# Designing a nanobody against a thioesterase

The target is a thioesterase superfamily protein from Roseobacteraceae, or possibly one domain of it.

Target sequence: MRQGRRLSFAVVHAESDFLSELAAGDAVFMETEVLGIGRKSMTFRHRLFRSADGMKTFETMFKCVLLGLEARRAEMVPEDVREKAEAFVADVS

Starting nanobody, numbered sequentially like the target and not by an antibody scheme: QVQLVESGGGLVQAGGSLRLSCAASGFTSRLDDVYWYRQAPGKEREWVAAIDLVFGLTEYADSVKGRFTISRDNAKNTVYLQMNSLKPEDTAVYYCYVYDRRDYWGQGTQVTVSA

Predicted structure:
């Protein structure tokens, strides 16, 4: 947190799909993607895969807003946070 | 790069309806929100409505809630503003707006509501 800003991410919407079962002991890996970076919000996708066969077992997408704890309202995403999040945006070139 | 073109404005009597369109092109694949703003003569530009392109979540200014509906057609890269029960105070130039590393504004479309 830069300059001691009192900010937090608040999840304001999420949609999840359970696509295939996992058993205890299954190895998994997760992929994270930034689906969008707005003025005051960010949207993420996490996908969980079973390592044995690469099957996607779970997917969640969620939208967060950057909440100003003092003002108790959505605040603009700082440029430094935006820049770091862009490393997780899928290449569309 | 990003280009926004508003259309659908015009002259309408109070109580009437108009549907505005915002056609977007040249945006990156990560555009998340589209906004409608309006500016009446002599006033500051004010926010009207917003829609999220991923989930379709909507928000409205109190002054238009219940009368205006924002919607999207992702296949056409177009966002709509359905304006019902129009009042003379809705008279303004309406702009669509996106943020994609910088602010992008359309040229605006005039809406005039006569008494």
């Amino acid at each position: 947190m830069r300059q001691g800003r009192r900010l937090s991410f608040a999840v304001v919407h999420a949609e999840s799909d359970f696509l295939s079962e996992l058993a205890a002991g299954d190895a998994v890996f997760m992929e994270t993607e930034v689906l969008g970076i707005g003025r005051k919000s960010m949207t993420f996708r996490h996908r969980l895969f079973r390592s044995a066969d690469g099957m996607k077992t779970f997917e969640t997408m969620f939208k967060c807003v950057l909440l100003g704890l003092e003002a108790r309202r959505a605040e603009m995403v700082p440029e430094d946070v935006r820049e770091k999040a862009e490393a997780f945006v899928a290449d569309v070139s | 790069q990003v280009q926004l073109v508003e259309s659908g404005g015009g002259l309408v009597q109070a109580g009437g309806s108009l549907r505005l369109s915002c056609a977007a092109s040249g945006f990156t694949s990560r555009l998340d929100d589209v906004y409608w703003y309006r500016q009446a003569p002599g006033k500051e530009r004010e926010w009207v409505a917003a829609i999220d392109l991923v989930f379709g979540l909507t928000e409205y200014a109190d002054s238009v809630k219940g009368r205006f509906t924002i919607s999207r057609d992702n296949a056409k890269n177009t966002v709509y503003l359905q304006m019902n029960s129009l009042k003379p105070e809705d008279t303004a130039v309406y702009y669509c707006y996106v943020y994609d590393r910088r602010d992008y504004w359309g040229q605006g479309t005039q809406v005039t509501v006569s008494a």

Every structure and binding outcome here is a computed prediction, not a measurement.

## CDR1, CDR2 and the target's strands

Trial 1. With D32→S + D33→E + V54→I, the binder's predicted affinity for the target rises. In CDR1, S32 still rests on the target's G36 and hydrogen bonds to the G38 backbone, but trades a bond to S41 for one to the I37 backbone. The longer binder E33 keeps the salt bridge to target K63 and also reaches S41. In CDR2, I54 lies against target L35 and T43, as valine does. The credit cannot be divided, and all three changes are carried forward.

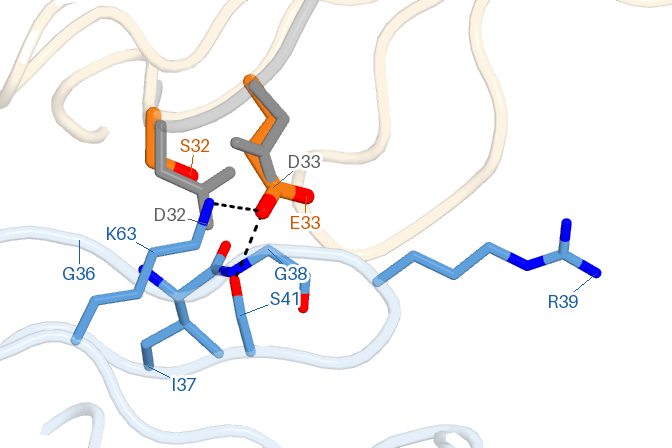
D32→S and D33→E beside target G36 to R39, S41 and K63, with old side chains gray, new ones orange and target residues blue. In every panel, a dashed line is a polar contact in that particular model; the text follows the consensus of the predictions, so the two can differ.

Trial 2. The S29→A + R30→G + R102→P variant is predicted to keep about the affinity of the best design so far. In CDR1, R30 only grazes target L35 and V92, whereas G30 makes a backbone-to-backbone hydrogen bond with target I37. A29 brushes target V89 and V92. In CDR3, neither residue at 102 makes lasting contact, though binder R101 now leans on target E79 and R82. The new contacts bring no clear gain, and the changes are not kept.

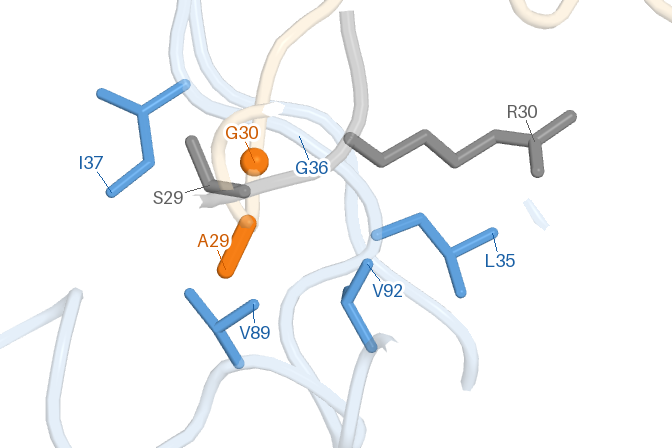
R30→G and S29→A near target L35, G36, I37, V89 and V92.

Trial 3. Note that D52→L is expected to weaken the complex greatly. D52, in CDR2, forms a salt bridge with target K63, and with leucine there the binder cannot be placed reliably. Leucine is similar in size but uncharged, so the likely cost is a lysine left without its partner. D52 stays.

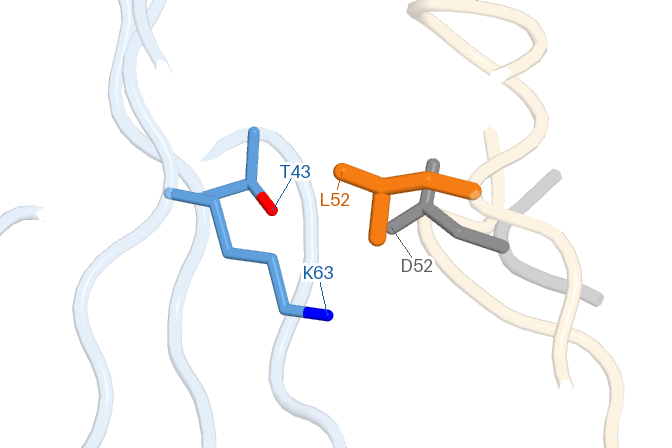
D52→L beside target T43 and K63.

Trial 4. If T28→I + S29→A + R30→G + R102→P were made, binding would probably improve. G30 again replaces the glancing arginine contacts with a backbone bond to target I37, and binder R101 settles against target E79 and R82. Positions 28, 29 and 102 have no lasting contact before or after. Only T28→I separates this variant from trial 2, so it appears to tip the balance, though the contacts do not show how. All four changes enter the best design so far.

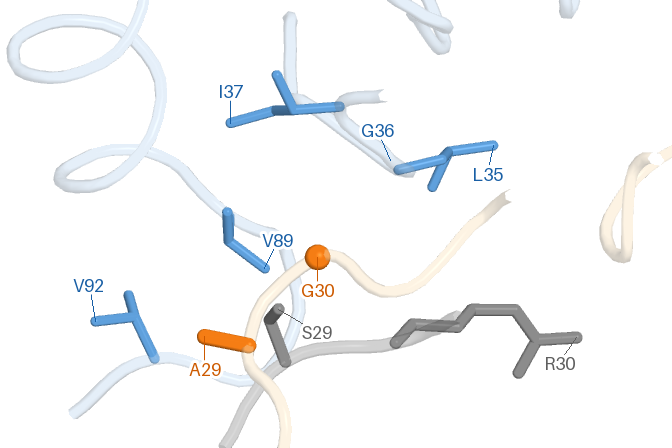
R30→G and S29→A with target L35 to I37, V89 and V92.

## Around the target's K63, G36 and H13

Trial 5. With G30→R + E33→D + Y35→R + D52→T, predicted affinity falls steeply, and no dependable binding mode emerges. The changes disturb G30's bond to target I37, E33's hold on target G38, R39, S41 and K63, Y35's contact with target R39, and D52's bridge to K63. Removing an acid and adding arginines plausibly suits this basic patch badly, but no single change can be blamed.

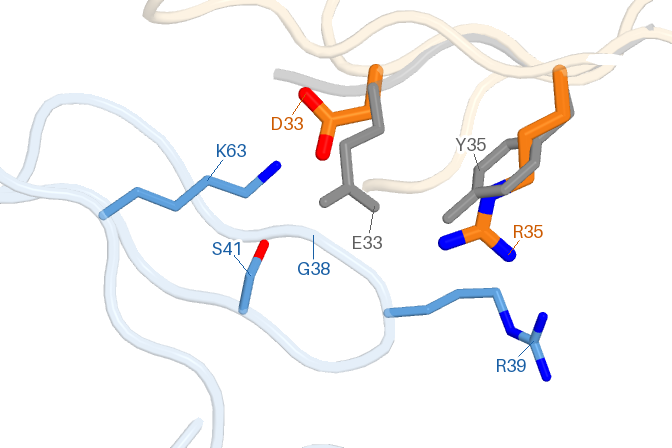
E33→D and Y35→R, laid onto the earlier design's pose, near target G38, R39, S41 and K63.

Trial 6. The S32→W variant is predicted to lose affinity. Tryptophan lies against target L35 and G36 but gives up serine's hydrogen bond to the G38 backbone. Binder Y35 also leaves target R39, while D52 presses closer to K63. A small polar group seems to serve this stretch of backbone better than a large ring, and S32 stays.

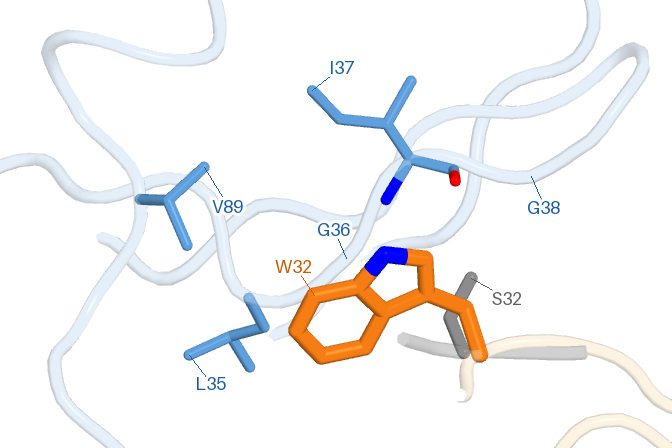
S32→W beside target L35 to G38 and V89.

Trial 7. Note that G30→S + F55→Y + L57→H + Y99→K is expected to weaken the complex severely, leaving its geometry uncertain. In the best design so far, G30 bonds to target I37, F55 nestles among target H13, E15, T43, M61, F62 and K63, and L57 covers H13. Y99, in CDR3, lies against target R39, M76 and R82. An added hydroxyl may not fit at 55, and lysine at 99 would face arginines, but these effects are not separated.

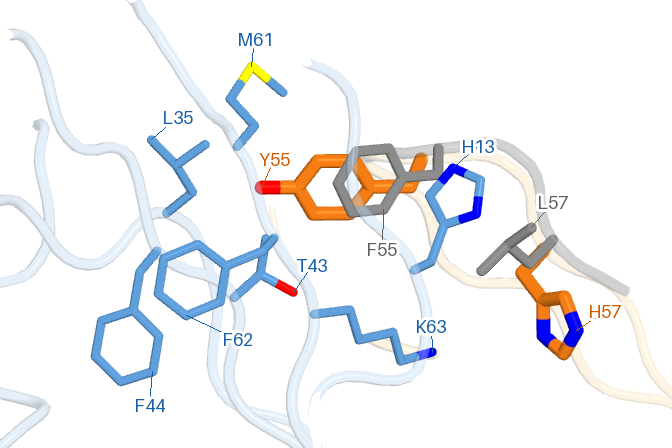
F55→Y and L57→H, laid onto the earlier design's pose, among target H13, T43, M61, F62 and K63.

Trial 8. If G30→N + E33→D + I54→L + L57→Y were made, binding would probably be badly compromised. No trustworthy complex is obtained. Aspartate shortens the reach toward target S41 and K63, leucine reshapes the contact with target L35 and T43, and tyrosine adds bulk at target H13. Asparagine replaces the glycine bonded to target I37. Even fairly conservative changes can be costly in combination.

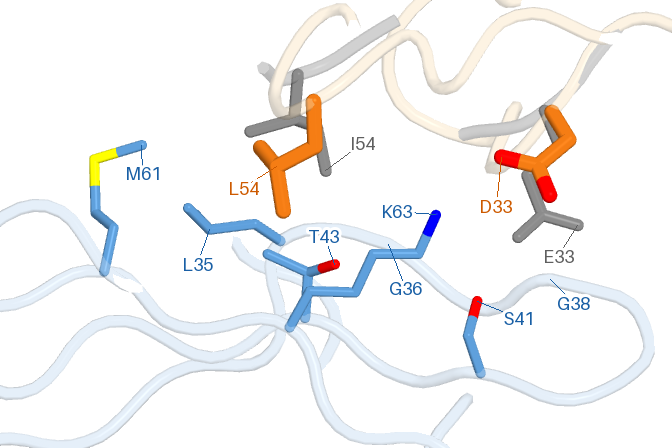
E33→D and I54→L, laid onto the earlier design's pose, near target L35, G38, S41, T43 and K63.

## CDR3 and the target's R82

Trial 9. With Y99→I, predicted affinity falls. Tyrosine spans target R39, M76 and the helix residue R82, whereas isoleucine reaches only G38 and R39. A flat aromatic ring packs well against arginine and methionine, and the shorter, branched side chain apparently cannot cover the same distance. Y99 stays.

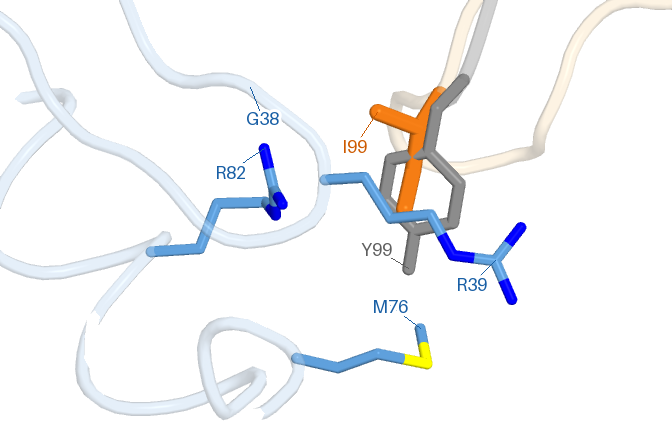
Y99→I with target G38, R39, M76 and R82.

## CDR1 along the target's I37

Trial 10. The G30→R variant is expected to lose affinity. The restored arginine rests on target V89, and binder D52 moves against K63, but the backbone bond to target I37 disappears. Glycine, with no side chain, may let the loop approach the strand closely enough to make that bond.

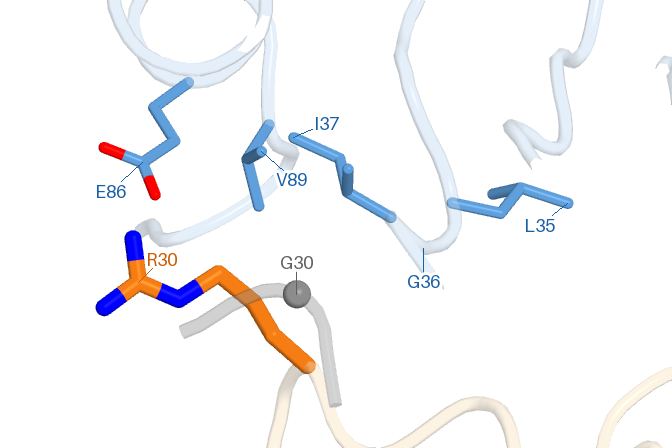
G30→R near target L35 to I37, E86 and V89.

Trial 11. Note that G30→S is predicted to weaken the complex. Serine only skims target G36, I37 and V89, and the backbone bond is again lost. Since a small side chain costs this bond just as a large one does, the position seems to call for glycine's flexibility or close approach. G30 stays.

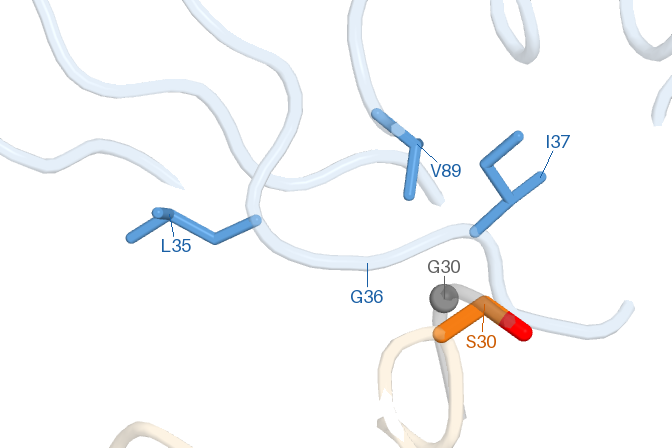
G30→S beside target L35 to I37 and V89.

Trial 12. If F27→Q were made, binding would probably be compromised. Neither residue touches the target consistently, so the contacts do not explain the result. Phenylalanine here often packs into the nanobody itself and may support the shape of CDR1. It is retained.

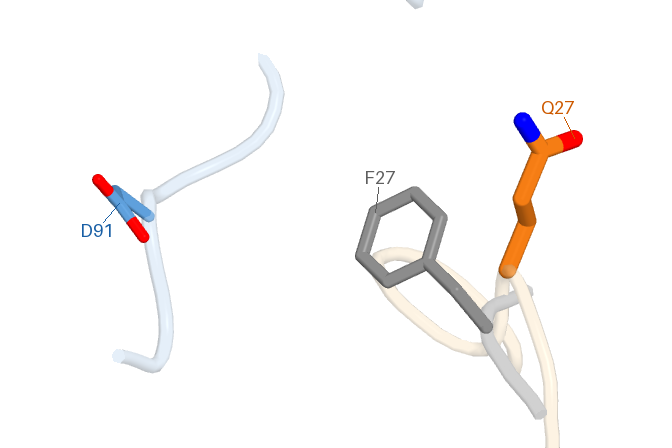
F27→Q with target D91.

Trial 13. With A29→S + G30→R + E33→D + P102→R, predicted affinity drops sharply. R30 touches target V89 and forms a salt bridge with E86, in place of the I37 bond. D33 keeps target S41 and K63 but loses G38 and the R39 backbone. S29 grazes target L35, position 102 remains out of contact, and binder R101 loses target E79. The drop exceeds that for G30→R alone, so the other changes probably contribute, perhaps through aspartate's shorter reach.

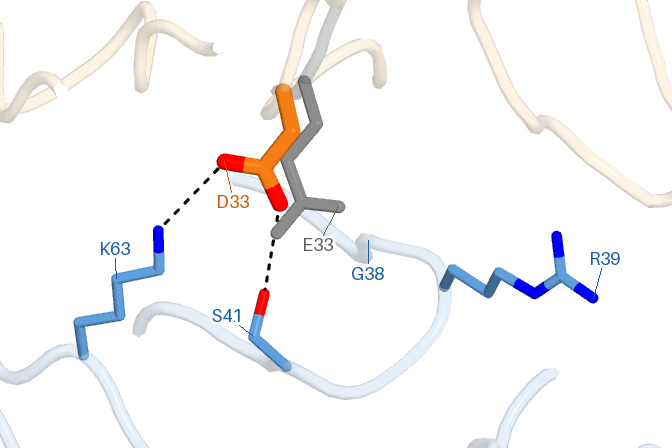
E33→D beside target G38, R39, S41 and K63.

## Around the target's T43 and R39

Trial 14. The I54→K variant is predicted to lose much of its affinity, and the binder finds no well-defined position. Isoleucine makes a largely nonpolar contact with target L35 and T43. Lysine would bring a charge into that spot, not far from target K63, which probably explains the loss. I54 stays.

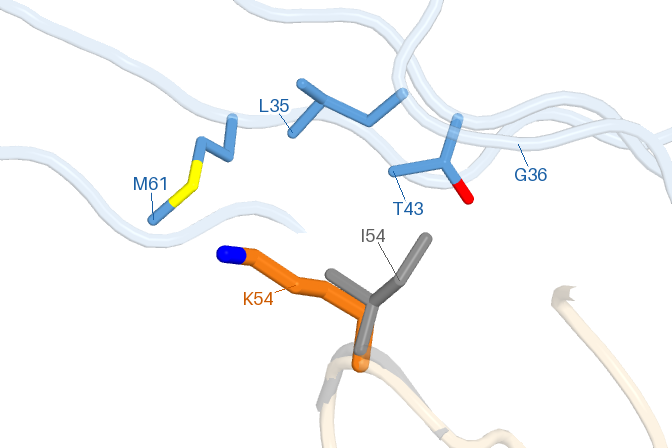
I54→K among target L35, G36, T43 and M61.

Trial 15. Note that Y35→L is expected to strengthen the complex. Binder Y35 lies against target R39, whereas leucine hardly reaches it. Binder E33 now forms a salt bridge with R39, releasing target S41 and K63, while binder D52 still pairs with K63. Removing the ring may free the arginine to meet the glutamate, giving each basic residue its own acid. The change joins the best design so far.

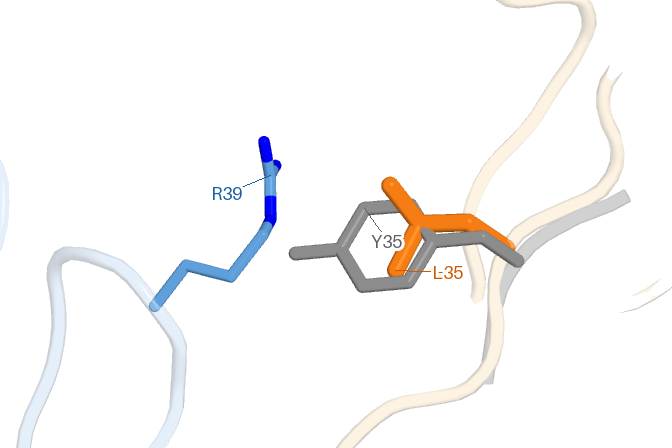
Y35→L beside target R39.

Trial 16. If G30→T + F55→M + Y99→D were made, binding would probably suffer heavily, and no credible arrangement of the complex is found. The changes remove the glycine at target I37, the ring among target H13, M61 and their neighbors, and the ring across target R39, M76 and R82. Other replacements at 30 and 99 are unfavorable alone, so the loss cannot be pinned on methionine.

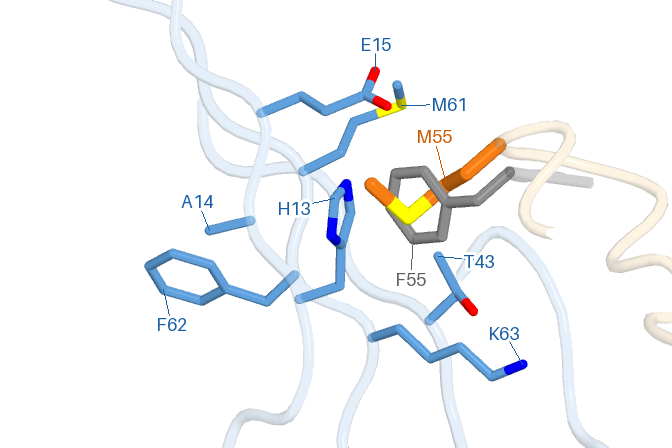
F55→M among target H13, E15, T43, M61, F62 and K63.

Trial 17. With S32→E + L35→Y + P102→K, predicted affinity falls a long way. E32 spreads over target G36 to G38 and hydrogen bonds to S41 and T43, but loses serine's bonds to the I37 and G38 backbone. Binder E33 abandons target G38 and R39 for K63. Positions 35 and 102 still make little or no contact, while binder Y97 gains target R39 and R101 gains E83. These additions seem not to repay what is lost along the target's I37 to R39.

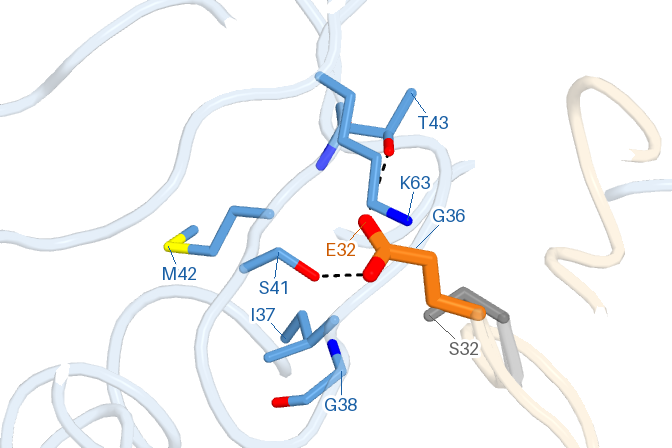
S32→E with target G36 to G38, S41, T43 and K63.

Trial 18. The E33→M variant is expected to lose a great deal of affinity, with no reliable placement on the target. Binder E33 rests on target G38 and engages both the backbone and the charge of R39. Methionine has a similar length but no carboxylate, which suggests that reach alone is not enough. E33 stays.

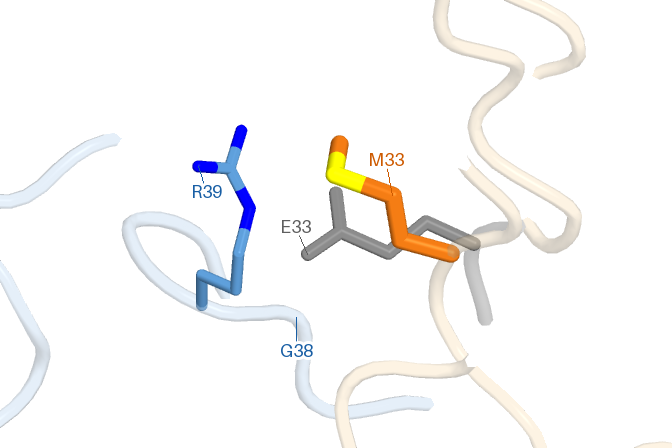
E33→M, laid onto the earlier design's pose, beside target G38 and R39.

Trial 19. Note that S32→N + F55→L + Y99→T + R101→D is predicted to weaken the complex drastically, leaving no convincing structure. The changes replace the serine bonded to the target's backbone and shrink both aromatic contacts. They also reverse the charge of R101, which pairs with target E79 and E86, so repulsion is plausible. Their individual effects are unknown.

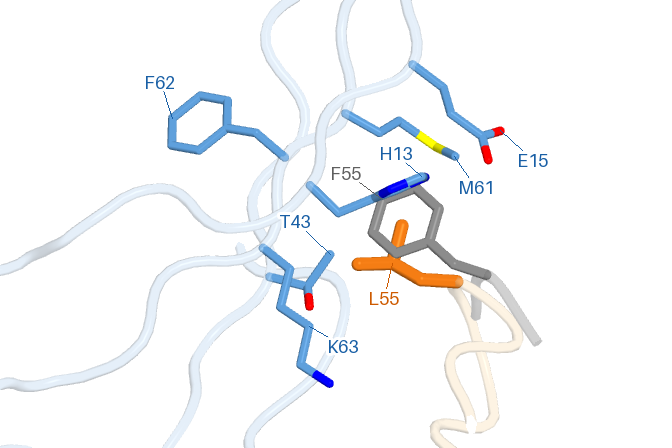
F55→L, laid onto the earlier design's pose, among target H13, E15, T43, M61, F62 and K63.

## What the target wants from a binder

The best design overall comes from trial 15 and carries T28→I + S29→A + R30→G + D32→S + D33→E + Y35→L + V54→I + R102→P. It is predicted to bind far better than the starting nanobody, although confidence in its modelled interface is only moderate.

Final sequence: QVQLVESGGGLVQAGGSLRLSCAASGFIAGLSEVLWYRQAPGKEREWVAAIDLIFGLTEYADSVKGRFTISRDNAKNTVYLQMNSLKPEDTAVYYCYVYDRPDYWGQGTQVTVSA

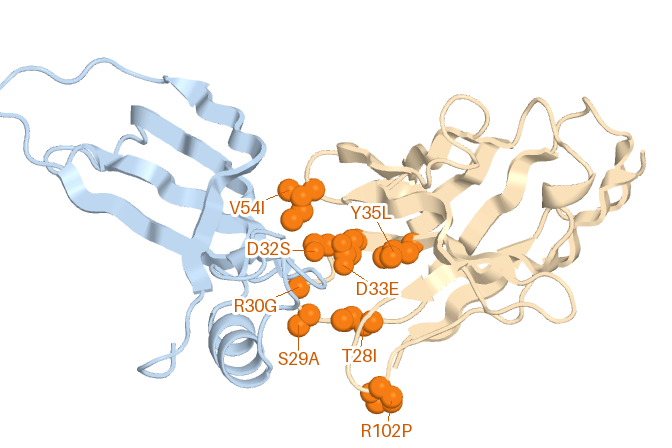
The whole final complex, with the target pale blue, the binder pale orange and side chains that differ from the start as orange spheres.

The predictions favor a CDR1 that hugs the target's backbone from G36 to R39, using glycine at 30 and a small hydrogen-bonding serine at 32. They favor acids opposite the target's basic residues, E33 for R39 and D52 for K63, with leucine preferred to tyrosine at binder position 35. Binder F27 and I28 are also favored, for reasons the contacts do not reveal.

On the target's strands, the modelled interface rests on nonpolar side chains: I54 against L35 and T43, F55 between H13 and M61, and L57 on H13. Toward the helix, aromatic Y99 spans target R39, M76 and R82, and basic R101 pairs with target E79 and E86. The case for F55, L57 and R101 is less direct, since none is changed alone.

The predictions argue against replacing glycine at 30, adding bulk at 32, removing the charge at 33 or 52, placing a lysine at 54, and giving up the ring at 99. They favor keeping the backbone hydrogen bonds and the paired charges over collecting extra side-chain contacts.